Design review of an antibody Fv against bacterial argininosuccinate lyase

Target, possibly a single domain of the protein: MKTLISAALVLGALAVHSPAQAEDLEFLLYNDSSSDLVEFNISPASSGDWENDLLEGGYLAPGYEIGVDIADGLTTCIYDIRGIFADGSEAEDFGLNLCDLGEYTFTD

Starting Fv: VH: EVKLEESGGGLVQPGGSMKLSCVASRFPFSEYAMNWVRQSPEKGLEWVAQINIEKYSYATHYAESVKGRFTISRDDSKSSVYLQMNNLRAEDTGIYYCTGQYFDNWGQGTLVTVSA VL: DIVMTQAAPSVPVTPGESVSISCRSSKSLGPFTIIIYVYWFLQRPGQSPQLLIYRESYRASGVPDRFSGSGSGTAFTLRISRVEAEDVGVYYCMQADMVTATFGAGTKLELK

Modelled complex:
Amino acid sequence: MKTLISAALVLGALAVHSPAQAEDLEFLLYNDSSSDLVEFNISPASSGDWENDLLEGGYLAPGYEIGVDIADGLTTCIYDIRGIFADGSEAEDFGLNLCDLGEYTFTD
Amino acid sequence: EVKLEESGGGLVQPGGSMKLSCVASRFPFSEYAMNWVRQSPEKGLEWVAQINIEKYSYATHYAESVKGRFTISRDDSKSSVYLQMNNLRAEDTGIYYCTGQYFDNWGQGTLVTVSA
Amino acid sequence: DIVMTQAAPSVPVTPGESVSISCRSSKSLGPFTIIIYVYWFLQRPGQSPQLLIYRESYRASGVPDRFSGSGSGTAFTLRISRVEAEDVGVYYCMQADMVTATFGAGTKLELK
């Protein structure tokens, strides 16, 4: 049986993390909201455009989580994310330090 | 020891209806989403439906092959999950299992046969 | 939807041998992907599926250590060392970190 551990957002010291080379990043994405997550986008903060929907027509139901892999070859730690939900709501979070963050949770 | 027990299967004609039940014991039923999964020789194991917990308003999801015909429901006071199946087709024939959110506990299954 | 493919429909084995069962997931090409966590089940004749391995490599409670799982990217392997007669049955891989669980077609382990 899997036990859900409460996600603790760890705010890293972004100014002190200076990656000189590309990093592949992984984190857990949780949906602790009242609606299905039907689209999830991520982009480097320097980009003006969202990348493709990671869920590709699928969804992440409330109470579920998925692992996310970032292998874009960039040295940045700083990414923007967007979630679109079945109830029509949208959540965006800009400037996340994904080098320090192991988890991200959508809530109501 | 966790136990899941399905019931309600049997022989039914195409176009008919049937309701399956699954009762859980020694399991914190109200804390987990529940699933129905079916198995046939032709398609193997196939996820059918899921119902979430009260915290998430008992939201439901269905495989496209059954949407509009099947309804999943639960009664937390009875530790039970149900599958109402309407307008049954031959391709719905199979063994129906209930299983928990993490697929670590399965019932013994109940056979549904849809045949003229 | 994620497609789980088990290319071998059966694998013959002599008791005492070690065998591997393979599974592959579909995957989007690109720099941002979901991580596929694979589960392995054994279904013995006349029985319901039994969870063996969860999240790629963790053994479920009561499963002998001669069962092990591994994987990389979209390719996953269940290894059974020193196969015993009770290990015969059909082995399924599955992904299940989303509501819509998807299963491989199964690989039957048969005694020779």

The site centred on the target strand from G63 to I70 and its neighbouring loops. Light-chain CDR-L1 paired backbone to backbone with this strand and set its F32 among target I42, L54 and I70, beside the acidic E51 and D72. Heavy-chain loops met target D32, P62 and Y64.

Residues are numbered sequentially along each chain. All structures were computer models, and effects on binding were predicted from them rather than measured. Each variant was built on, and compared with, the best design so far, called the incumbent.

1. Heavy-chain A33L with light-chain Y37W improved predicted binding. The light-chain tyrosine had only grazed target G67, whereas the larger tryptophan lay against L28, I66 and G67, plausibly burying more hydrophobic surface. Heavy-chain L33 met target Y64 as alanine had, though heavy-chain Q50 lost its hydrogen bond to that residue. Both swaps were carried forward, their separate contributions unknown.

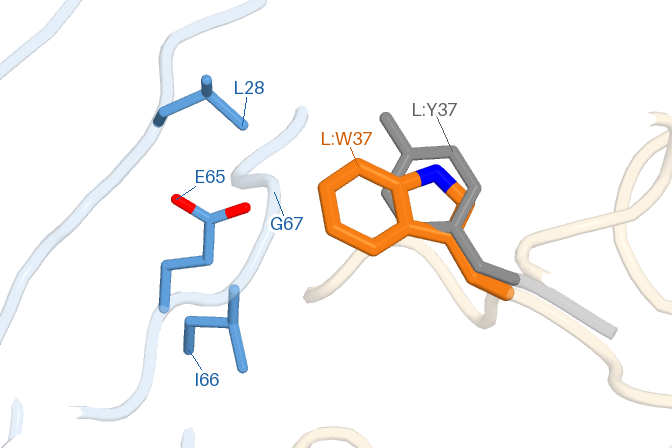
Light-chain Y37W, with the old side chain gray, the new one orange and target L28, E65, I66 and G67 blue. These views use one predicted model apiece and draw its polar contacts as dashes; a bond that most other predictions lack is treated as absent in the text.

2. Light-chain D97Y left computed binding about the same. Both aspartate and tyrosine only brushed target L60, Y64 and I66, so the ring apparently found little to hold. Light-chain W37 gained contact with target E65, but the incumbent stayed.

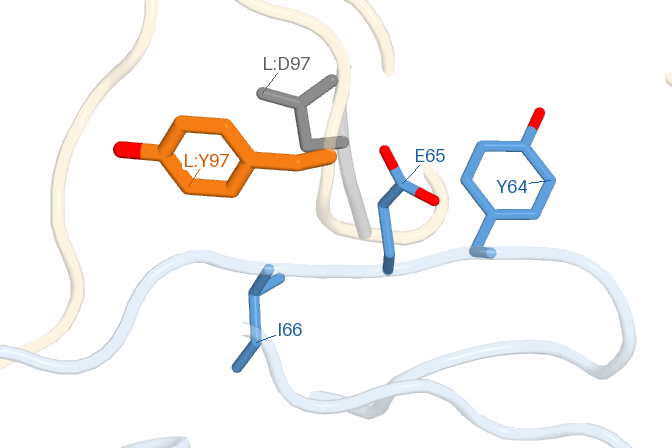
Light-chain D97Y beside target Y64, E65 and I66.

3. With heavy-chain Y56H and light-chain R55K, the modelled interaction got weaker. The tyrosine had hydrogen-bonded to target D32 and rested against S33, P62 and G63; histidine kept P62 and bonded to the S33 backbone instead. Lysine preserved the light-chain salt bridge to target E65, making the heavy-chain swap the likelier cause, although light-chain I34 also lost contact with target L54. Neither swap was kept.

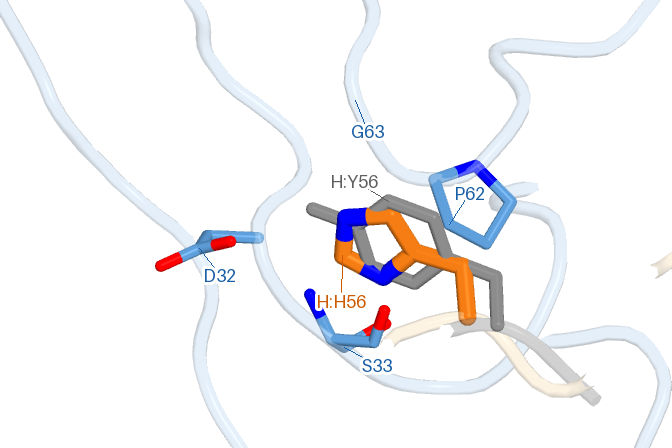
Heavy-chain Y56H with target D32, S33, P62 and G63.

4. Heavy-chain Y56M with light-chain I34F sent computed binding sharply down, and both were dropped. Methionine retained target P62 but lost the D32 hydrogen bond and the ring's other packing. Phenylalanine extended the light-chain contact from target L54 to L55, I66 and V68, while light-chain S28 and I35 lost contacts with target E56 and D69, respectively. The missing tyrosine, a crowded CDR-L1, or both could have been responsible.

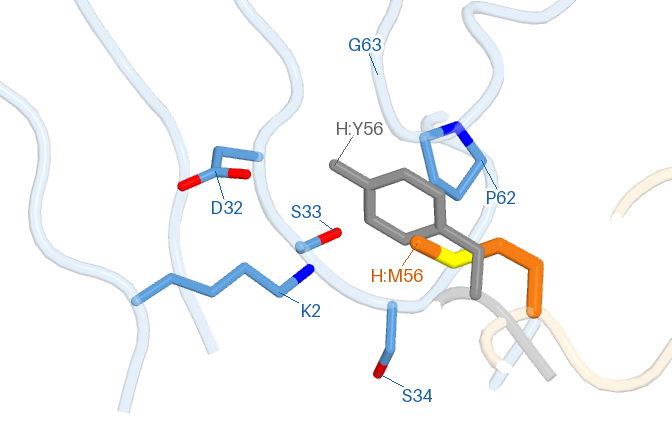
Heavy-chain Y56M near target D32, S33, P62 and G63.

5. The pairing of heavy-chain K55N and light-chain P31Y was expected to hurt binding. Neutral asparagine gave up the salt bridge to target D32 and only skimmed S34. The tyrosine reproduced proline's backbone hydrogen bond to target A71 and its contact with D72, so the lost charge pair was the more plausible cost. The incumbent stood.

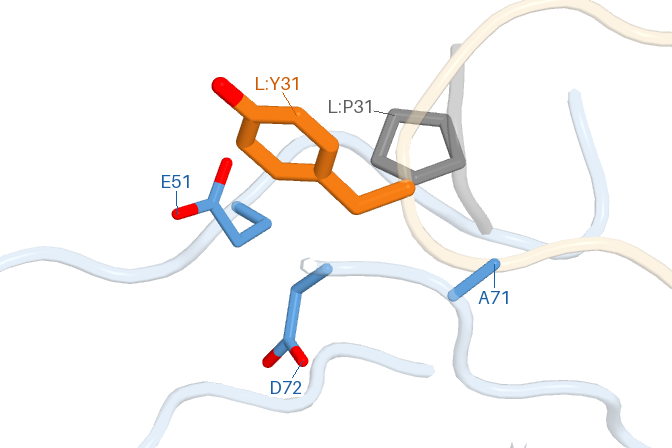
Light-chain P31Y with target E51, A71 and D72.

6. Light-chain F32Y alone made the modelled interaction stronger. The ring stayed against target I42, E51, L54, I70 and D72, losing Y79 but gaining a hydrogen bond to D72. Tyrosine probably suited this pocket by covering its hydrophobic part while offering a hydroxyl to its acidic edge. This variant became the incumbent.

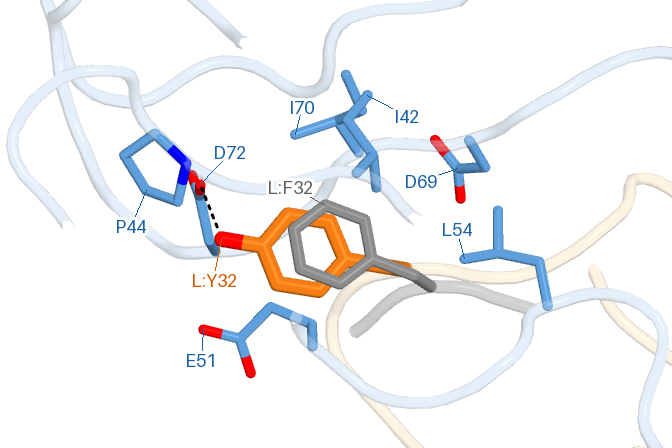
Light-chain F32Y among target I42, E51, L54, I70 and D72.

7. After light-chain K27Y and T33S, computed binding went up, and both were kept. Lysine had made no lasting contact, while tyrosine hydrogen-bonded to the target L54 backbone and leaned on target E56, which lost its bond to light-chain S28. Serine preserved threonine's backbone pairing with target D69. The new contacts suggested that K27Y mattered more, but it was never tested alone.

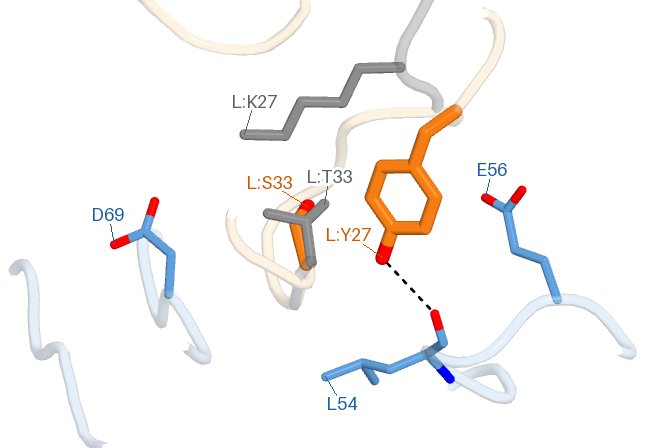
Light-chain K27Y and T33S with target L54, E56 and D69.

8. Light-chain S33E plus I35V reduced predicted binding. Both positions kept their backbone hydrogen bonds, but glutamate brought a negative charge close to target D69, and the shorter valine no longer reached target E26 or V68. Repulsion and thinner packing may each have contributed, and the pair was discarded.

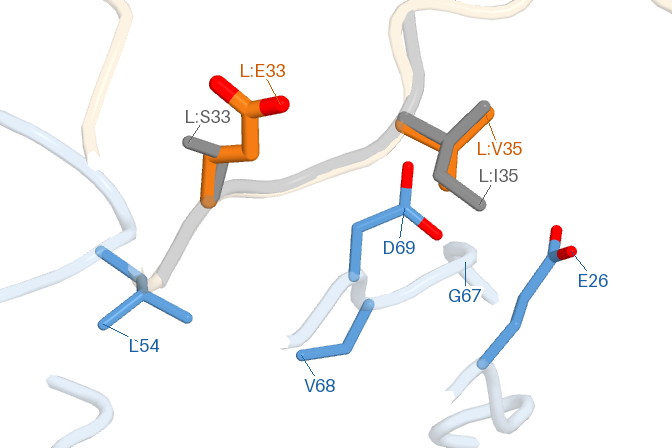
Light-chain S33E and I35V beside target E26, G67, V68 and D69.

9. With light-chain Y32E, the modelled interaction became much weaker. Glutamate abandoned the tyrosine's pocket contacts, making only a backbone hydrogen bond with target E56. The Fv shifted, forming some new contacts but breaking the bonds from heavy-chain H61 to target D36 and from light-chain Y27 to target L54. A carboxylate was presumably a poor fit for a hydrophobic pocket bordered by acids. The incumbent kept its tyrosine.

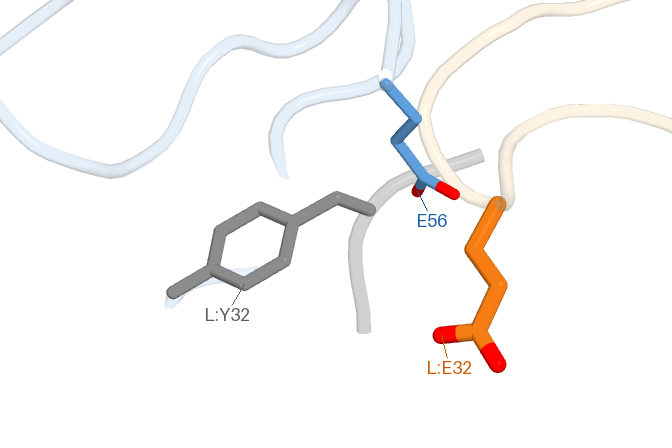
Light-chain Y32E near target E56, with the old binder laid onto the new pose.

10. Heavy-chain Y56E and the light-chain reversion Y32F lowered computed binding and were set aside. Glutamate held only target P62, losing the D32 hydrogen bond, and heavy-chain Q101 lost its bond to target G63. Phenylalanine still filled the light-chain ring's pocket but could not bond to target D72. Since variant 6 had favored tyrosine there, the drop could not be assigned to Y56E alone.

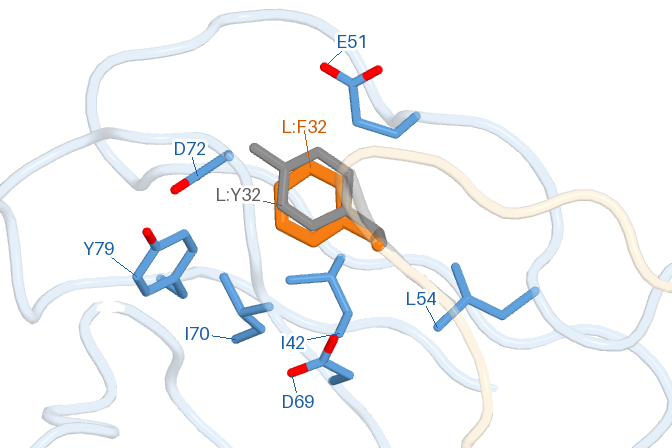
Light-chain Y32F among target I42, L54, I70, D72 and Y79.

11. Light-chain D97Y, now on the newer incumbent, left predicted binding essentially unchanged. Tyrosine made only glancing contact with target L60, E65 and I66, much as aspartate had, and was not adopted.

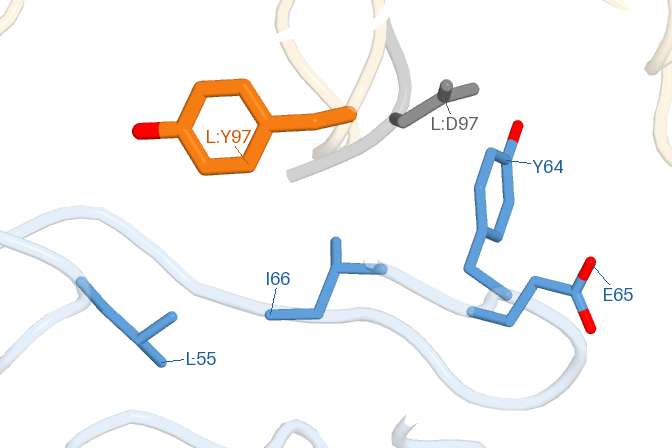
Light-chain D97Y with target L55, Y64, E65 and I66.

12. Heavy-chain Y102N with light-chain M98L was expected neither to help nor to hurt. Asparagine lost the ring's contact with target T3, and leucine kept methionine's contact with target L55 but not G58. The lost contacts appeared to be minor, and the incumbent remained.

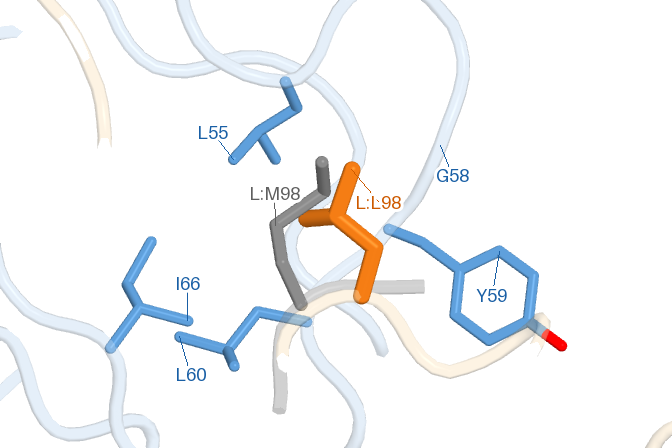
Light-chain M98L near target L55, G58 and Y59.

13. With heavy-chain Y102N by itself, computed binding held about level. Contact with target T3 again disappeared, as did the hydrogen bond from heavy-chain Q101 to the target G63 backbone, suggesting that neither bore much load. The swap was not retained.

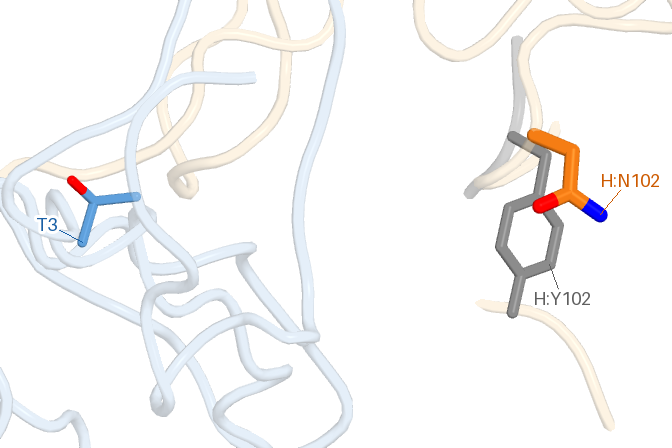
Heavy-chain Y102N beside target T3.

14. Light-chain R55I and Y58E together made little difference to the modelled interaction. Isoleucine gave up arginine's packing and salt bridge with target E65, while light-chain position 58 had no stable contact before or after. The contacts did not explain why losing the bridge cost so little. The incumbent was unchanged.

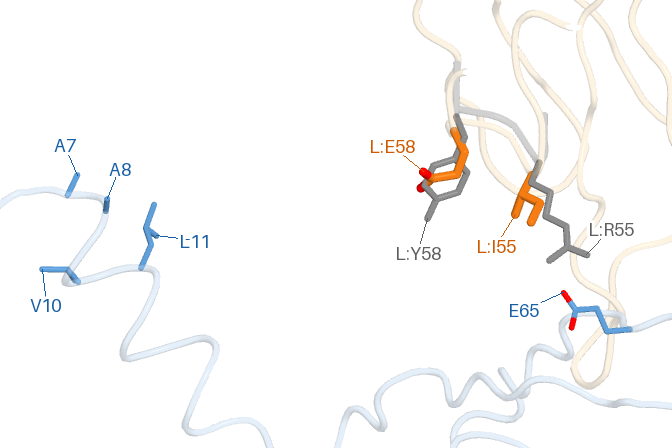
Light-chain R55I and Y58E with target A7, A8, V10, L11 and E65.

15. Under light-chain S28G and Y32R, predicted binding was reduced. Arginine formed salt bridges with target E51 and D72 and bonded to the I42 backbone, but its packing shrank to I42 and I70. Glycine removed a faint contact with target E56 and may have loosened the loop. Charge pairing possibly failed to replace the aromatic ring, though the swaps were not separated. Neither went forward.

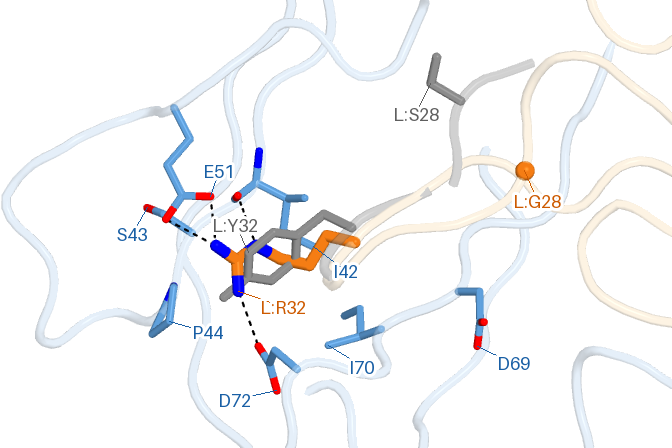
Light-chain S28G and Y32R with target I42, E51, I70 and D72.

16. Light-chain E56V left computed binding roughly where it was. Neither side chain engaged the target steadily, and the incumbent was retained.

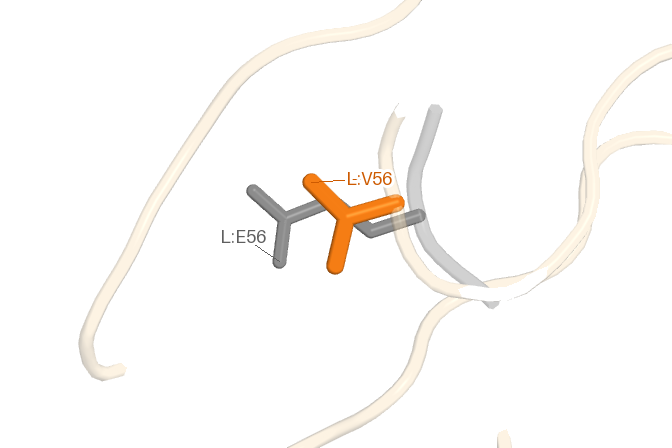
Light-chain E56V, with no target residue close enough to be drawn.

The best design was variant 7, carrying heavy-chain A33L and light-chain K27Y, F32Y, T33S and Y37W. Its predicted binding was greatly improved over the start, and its interface was modelled with confidence.

Final Fv: VH: EVKLEESGGGLVQPGGSMKLSCVASRFPFSEYLMNWVRQSPEKGLEWVAQINIEKYSYATHYAESVKGRFTISRDDSKSSVYLQMNNLRAEDTGIYYCTGQYFDNWGQGTLVTVSA VL: DIVMTQAAPSVPVTPGESVSISCRSSYSLGPYSIIIWVYWFLQRPGQSPQLLIYRESYRASGVPDRFSGSGSGTAFTLRISRVEAEDVGVYYCMQADMVTATFGAGTKLELK

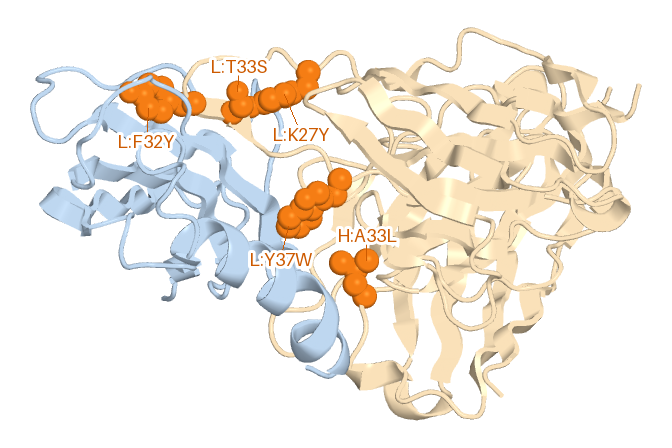
The final complex, with the target pale blue, the Fv pale orange and side chains that differ from the start as orange spheres.

The predictions favored a binder anchored by light-chain CDR-L1, with its backbone paired to target G67, D69 and A71. The clearest preference was at light-chain 32, for an aromatic ring, ideally tyrosine, that covered target I42, L54 and I70 and bonded to D72. Paired swaps gave less direct support to light-chain tyrosine at 27, tryptophan at 37, isoleucine at 34 and 35 and a small neutral residue at 33, and to heavy-chain leucine at 33. Heavy-chain K55 and Y56 appeared to form a second anchor at target D32, calling for a positive charge and a hydrogen-bonding ring, although they too were changed only alongside other swaps.

The swaps tried at heavy-chain 102 and light-chain 55, 56, 58, 97 and 98 made little predicted difference. The models argued against giving up either anchoring tyrosine, even for new salt bridges, and against placing acidic side chains near target D32, E51, D69 or D72.